# Shaping a minibinder for an ASCH domain

A phenylalanine sits in a loop of this ASCH domain-containing protein from Pseudomonadaceae, where two helices of a 64-residue minibinder meet its ring. Every structure and outcome here is computed, and nothing has been measured.

Target: MPTERPILFNDEMVRAILGGQKSVTRRVIKDQPDTTEERLRELGAWVEGLTLSQHLNQAWRAGFIPVDCPYDQRGDRLLVSDEILLEITDVRIERLQDISRGDAMAEGCPFPNLNGDAVGRTDPVGWFSALWESIYGAESWVANTWVWVVEFKRVTQ

Starting binder: LEEEFDEIEDPELKELVDRLRENMRKILKEAYEKEGITDVDAHIKAYVDHVEFLREVVRKWEKR

Predicted structure:
């Protein structure tokens, strides 16, 4: 039985969901994992070609990291403002600053023609970092914490 | 890493590997329910070691 959990988005983020610009959200992991490339190399556990995020995420997906995502899992639903249903399509663990330009756009960046080729262009990652600091406070971006990354699609009807 | 085992074409080998993956998940679930774990790096090492074990199983199967 898929679960259905309420989730909070501010008005701008709700607007972005309804407009189709937002299909992913990042939320701070309460109990931050303590892992580094240096420590993994000391243990002989570093796999060349993987990022630190990939090491942790893959171990987590395989059941080796005992944390549960508070938003549940792929196939479960999130309820926005008692009205809008989202189906979770993926959950992963990443470091905050590993966000790609494409994911920053999918976080709901309000500048839909962002490609970086013209004078006066917007910076989706820069936009997202400012949004992040508006929610979690100054220096929260530099802290580069571990986050749950929850991808979703809107359930019609 | 572990996704490479989803690509196994030999059905007997795939069943063996999938059983080993499932058995490991059951062992980990029981261990975590009883004792908890505090060292994330050691858990990542256990994952990497498990993948290497599965690779060894595949290599030995293919040589027989």
């Amino acid at each position: 039985m898929p679960t259905e959990r309420p989730i909070l988005f501010n008005d701008e983020m709700v607007r972005a969901i309804l407009g189709g610009q937002k299909s992913v959200t990042r939320r701070v992991i309460k109990d931050q994992p303590d892992t580094t490339e240096e420590r993994l190399r000391e243990l002989g556990a570093w796999v060349e070609g993987l990022t630190l995020s990939q090491h942790l995420n893959q171990a987590w997906r395989a059941g080796f990291i005992p944390v549960d995502c508070p938003y549940d899992q792929r196939g479960d639903r999130l309820l926005v403002s008692d009205e809008i249903l989202l189906e979770i399509t993926d959950v992963r663990i990443e470091r905050l600053q590993d966000i790609s330009r494409g994911d920053a756009m999918a976080e709901g960046c309000p500048f839909p023609n962002l490609n970086g080729d013209a004078v006066g262009r917007t910076d989706p990652v820069g936009w997202f970092s400012a949004l992040w600091e508006s929610i979690y406070g100054a220096e929260s971006w530099v802290a580069n914490t571990w986050v749950w990354v929850v991808e979703f699609k809107r359930v019609t009807q | 890493l572990e996704e490479e085992f989803d690509e196994i074409e030999d059905p007997e080998l795939k069943e063996l590997v999938d059983r080993l993956r499932e058995n490991m998940r059951k062992i980990l679930k029981e261990a975590y329910e009883k004792e908890g774990i505090t060292d994330v790096d050691a858990h990542i090492k256990a994952y990497v070691d498990h993948v290497e074990f599965l690779r060894e199983v595949v290599r030995k199967w293919e040589k027989r």

That phenylalanine is the target's Phe64. The binder's third helix runs past it and across a helical patch that includes the target's Leu40, Leu56 and Ala59. Each design makes swaps in the baseline, the best binder so far.

## Along the third helix

Is the D41S/Y47W variant a stronger binder?

Prediction: yes, stronger, and it becomes the baseline. Binder Ser41 keeps the hydrogen bond to target Thr35, while binder Asp39 takes over the salt bridge to target Arg39. The larger Trp47 gives up a hydrogen bond to target Gln58 but reaches His55. Either swap could be responsible.

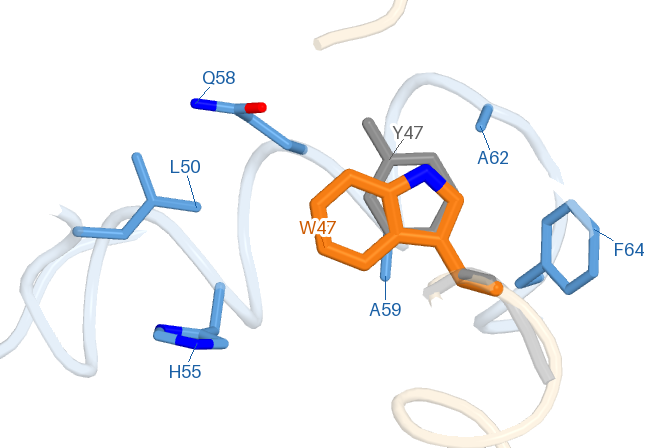
Y47W near target His55, Gln58 and Phe64, with the old side chain gray, the new one orange and target residues blue. Throughout, dashed lines are the polar contacts of just the one model drawn; the description keeps to bonds found in a majority of the models.

Is K45A/V48M enhancing, neutral or detrimental for affinity?

Prediction: detrimental. Shortening binder Lys45 removes its contact with target Ala45, and Met48 finds no partners beyond those valine had. Thinner coverage may explain the drop.

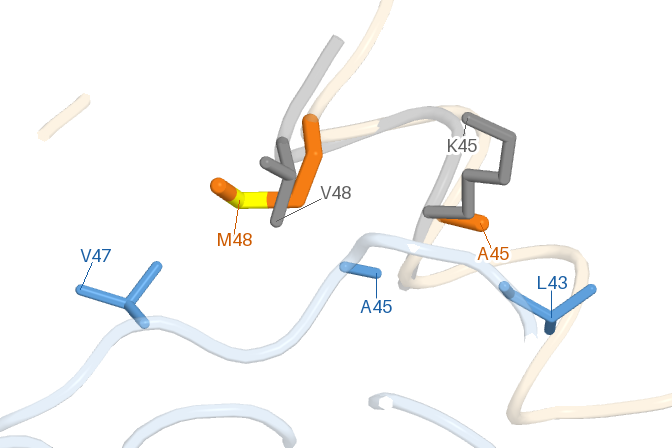
V48M and K45A beside target Leu43, Ala45 and Val47.

How does L1V/A42E/I44W compare with the baseline?

Prediction: it probably falls far short, with no reliable bound arrangement. Binder Ile44 had nestled among target Thr35, Leu40, His55 and Leu56, where tryptophan may be too large.

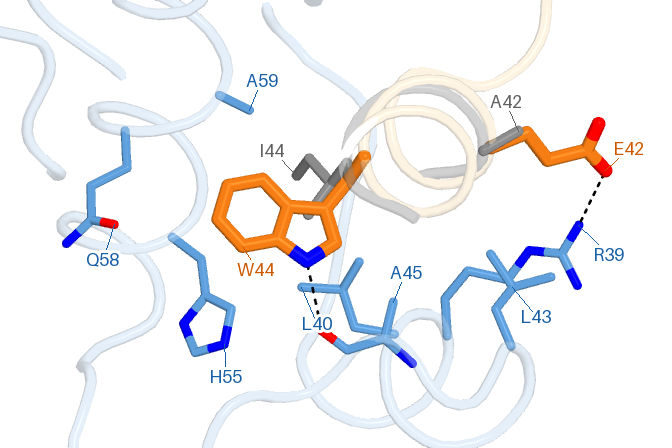
I44W and A42E near target Arg39, Leu40 and His55.

If we ordered S41D/I44W, should we expect better or worse binding?

Prediction: far worse, again without a trustworthy complex. Aspartate was tolerated at position 41 in the starting binder, so suspicion falls on the tryptophan.

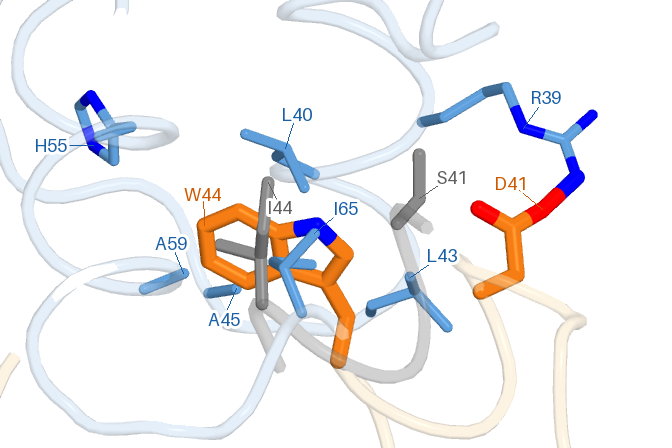
I44W and S41D near target Arg39, Leu40 and His55.

Does V40P/H43Y/W47Y cost us any binding?

Prediction: yes, binding is lost. Binder Pro40 keeps valine's partners, and Tyr47 regains the hydrogen bond to target Gln58. Tyr43, however, rests against target Ile65 and Pro66 without histidine's bond to the Phe64 backbone.

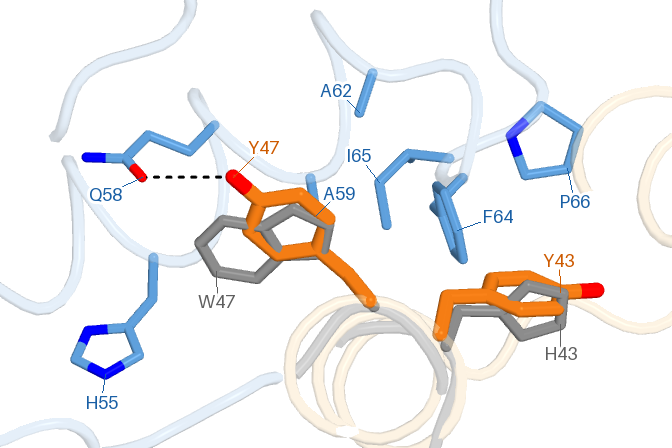
W47Y and H43Y beside target Gln58, Phe64 and Pro66.

Does L1Q/I44F make a stronger binder?

Prediction: no, a far weaker one, which cannot be placed with confidence. Glutamine removes a hydrophobic partner for target Val47, but the recurring feature is an aromatic ring at binder position 44. That hollow seems to suit a compact, branched side chain.

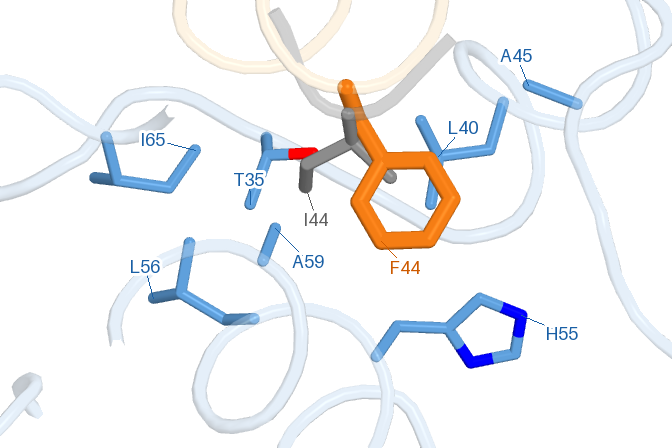
I44F among target Leu40, His55 and Leu56.

How would you classify H43Y/W47Y: enhancing, neutral or detrimental?

Prediction: detrimental, so this pair needs no proline to fall behind. The hydrogen bond from binder position 43 to the target's Phe64 backbone disappears again, and this time Tyr47 makes none to target Gln58.

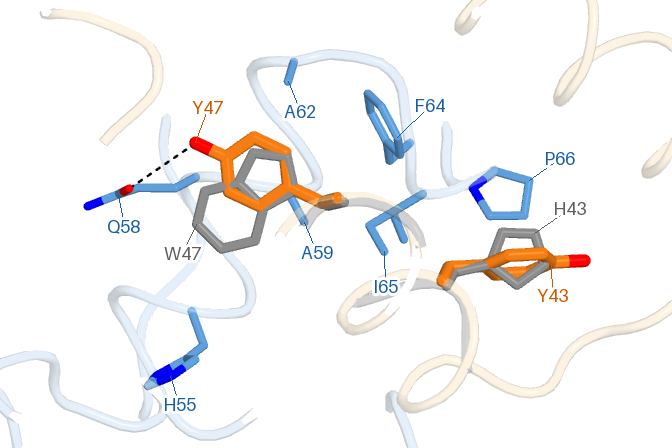
W47Y and H43Y near target Ala62, Phe64 and Ile65.

## The amino terminus and nearby contacts

Where does L1V/E2Y/L28P stand against the baseline?

Prediction: it probably underperforms. Binder Val1 keeps a backbone hydrogen bond to target Gln58 but no longer reaches Val47, while Tyr2 meets target Ala62 as glutamate did. Pro28 loses leucine's contact with target Phe64 and may distort the binder's second helix.

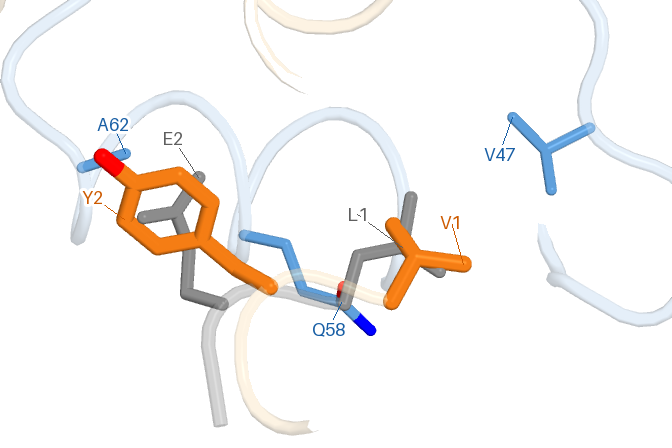
L1V and E2Y beside target Val47, Gln58 and Ala62.

Would an order for L1K/S41Q/A42N bring better or worse binding?

Prediction: far worse. Binder Lys1 loses target Val47 and only grazes Gln58. Gln41 touches more of the target than serine did, but trades the Thr35 hydrogen bond for one to the Asp34 backbone. Asn42 stays peripheral. Touching more residues need not mean fitting better.

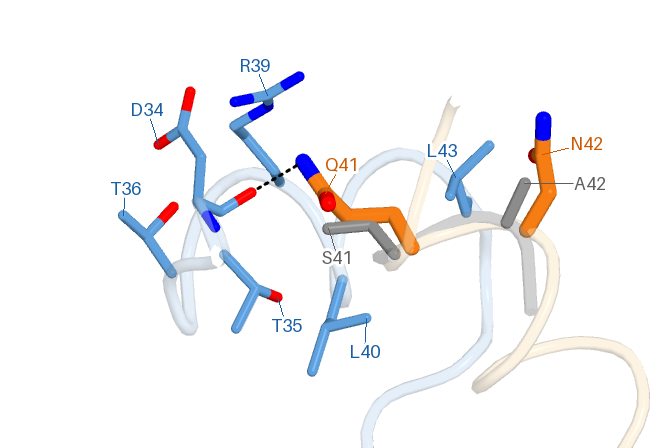
S41Q and A42N near target Asp34, Thr35 and Leu43.

## Around the target's Phe64

Is there a binding cost to W47Y/H50T?

Prediction: no, it gains binding and becomes the baseline. Binder Tyr47 hydrogen-bonds to target Gln58 and lies against Ala59, Ala62 and Phe64. Thr50 keeps contact with Phe64, and binder Arg25 joins it. Since Tyr47 also appears in designs that fell behind, its company matters: here His43 is retained and position 50 is smaller.

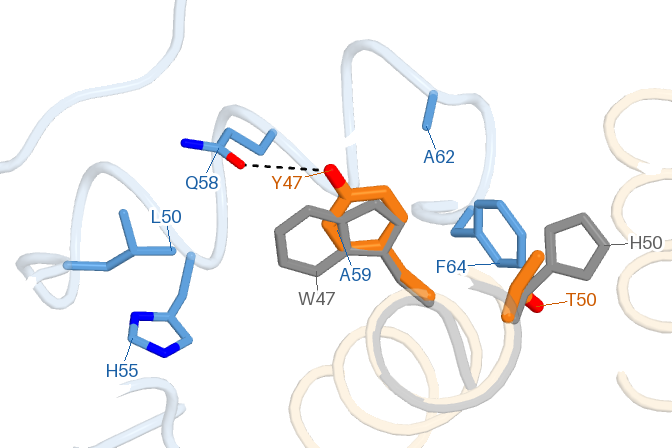
W47Y and H50T beside target Gln58, Ala62 and Phe64.

Is H43Q/A46S/Y47N a tighter binder?

Prediction: no, it is weaker. Binder Ser46 still meets target Phe64, but Gln43 loses the bond to that residue's backbone. Asn47 reaches neither target Gln58 nor Ala62, and probably covers this surface less well than a ring.

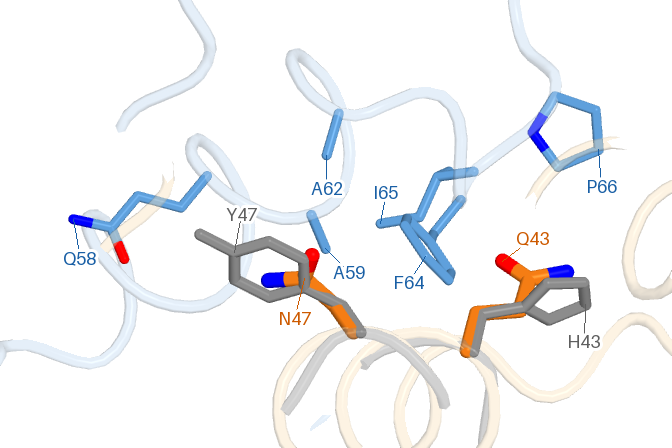
Y47N and H43Q near target Gln58, Phe64 and Ile65.

Does Y47V/T50V enhance affinity, leave it alone or harm it?

Prediction: strongly detrimental. Binder Val47 also falls short of target Gln58 and Ala62. Val50 still touches target Phe64 but lacks threonine's hydroxyl. The lost ring is a plausible cause, though the second swap may contribute.

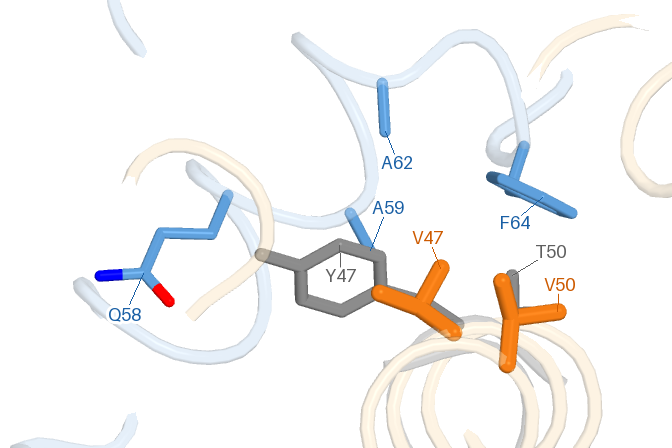
Y47V and T50V beside target Ala59 and Phe64.

## The Asp34 and Phe64 loops

How does V40S/S41G/K45Y fare against the baseline?

Prediction: it probably matches it, and the baseline stays. Binder Ser40 forms hydrogen bonds with target Asp34. Meanwhile Gly41 loses the bond to target Thr35, Tyr45 loses the one to target Leu43, and binder Asp39 sits near the like-charged Asp34. Gains and losses may cancel.

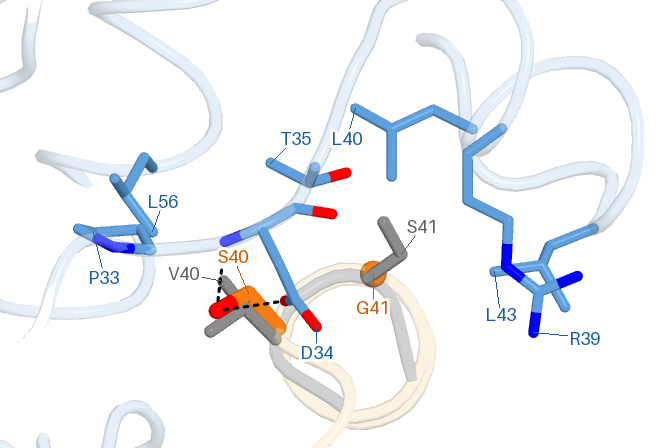
V40S and S41G near target Pro33, Asp34 and Thr35.

Suppose we order H43D/T50F: is binding better or worse?

Prediction: neither, about the same, so these swaps are not kept. Binder Asp43 touches target Ile65 but forfeits the Phe64 backbone bond, which is apparently not indispensable. Phe50 lies against target Phe64, as binder Met24 now does, perhaps compensating.

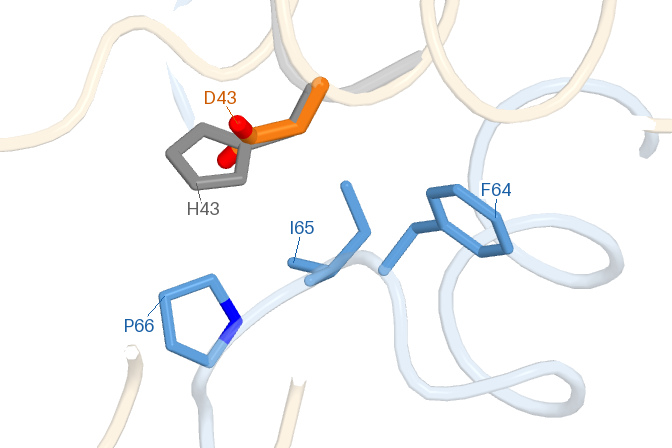
H43D beside target Phe64, Ile65 and Pro66.

Do we give up any binding with Y32F/D39E/V40S?

Prediction: no, binding improves, making this the baseline. Binder Ser40 hydrogen-bonds with target Asp34 through side chain and backbone, and this time Ser41 remains to hold target Thr35. The longer Glu39 preserves the salt bridge to target Arg39. Binder position 32 has no lasting target contact before or after. The polar network is the likeliest source of the gain, though no swap is tested alone.

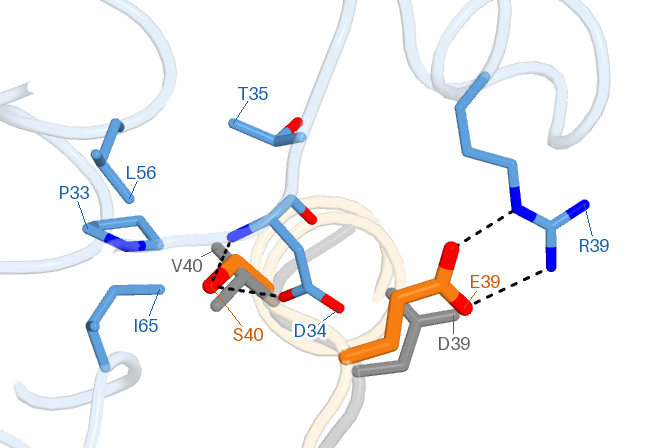
V40S and D39E near target Asp34, Thr35 and Arg39.

Does S41Y/K45L/T50V bind more strongly?

Prediction: no, far more weakly. Binder Tyr41 loses serine's hydrogen bonds to target Asp34 and Thr35, and the neighboring salt bridge goes too. Leu45 cannot make lysine's bond to the target's Leu43 backbone, while Val50 still meets target Phe64. Bulk at position 41 may disrupt the polar network.

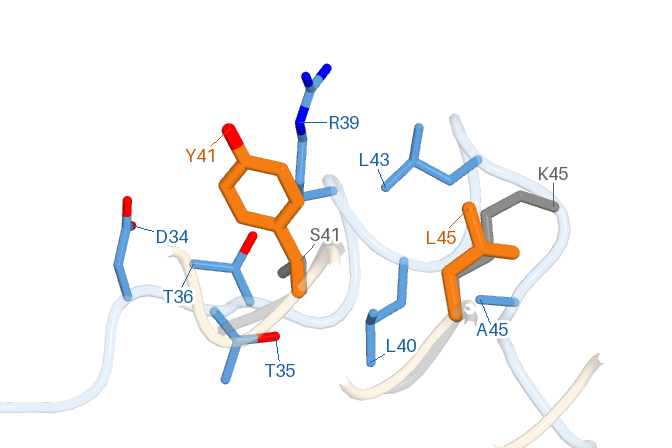
S41Y and K45L near target Asp34, Arg39 and Leu43.

## What the target wants

The best design carries Y32F/D39E/V40S/D41S/H50T and is predicted to bind far better than the starting binder.

Final binder: LEEEFDEIEDPELKELVDRLRENMRKILKEAFEKEGITESSAHIKAYVDTVEFLREVVRKWEKR

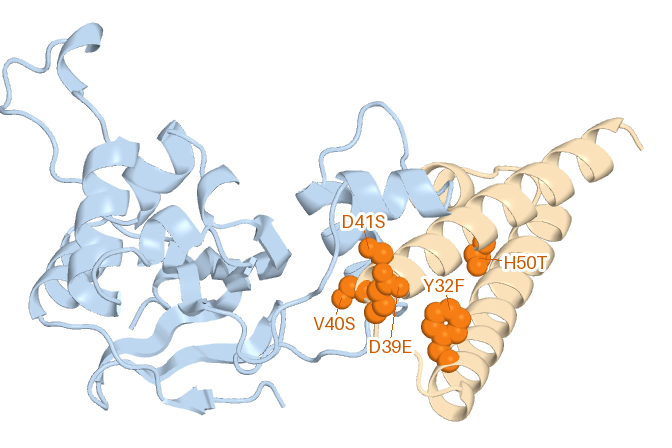
The final complex, with the target pale blue, the binder pale orange and side chains that differ from the start as orange spheres.

The predictions favor a third helix with a polar beginning and a snug middle. Binder Glu39 pairs with target Arg39, and small hydroxyl side chains at 40 and 41 bond to target Asp34 and Thr35. Compact Ile44 fills the hydrophobic hollow, and Lys45 reaches the target's Leu43 backbone.

Farther along, they favor an aromatic residue at binder position 47, best seen as tyrosine bonded to target Gln58 with Thr50 alongside. Binder His43 and Ala46 help surround target Phe64, though positions 43 and 50 allow some variation. Binder Leu1 and Val48 cover target Val47.

They argue against aromatic rings at binder position 44, long or bulky residues at 41, small ones at 47 and replacing Leu1. Valine at 50 and proline in the second helix are also suspect. Because swaps always come in groups, each preference is an inference.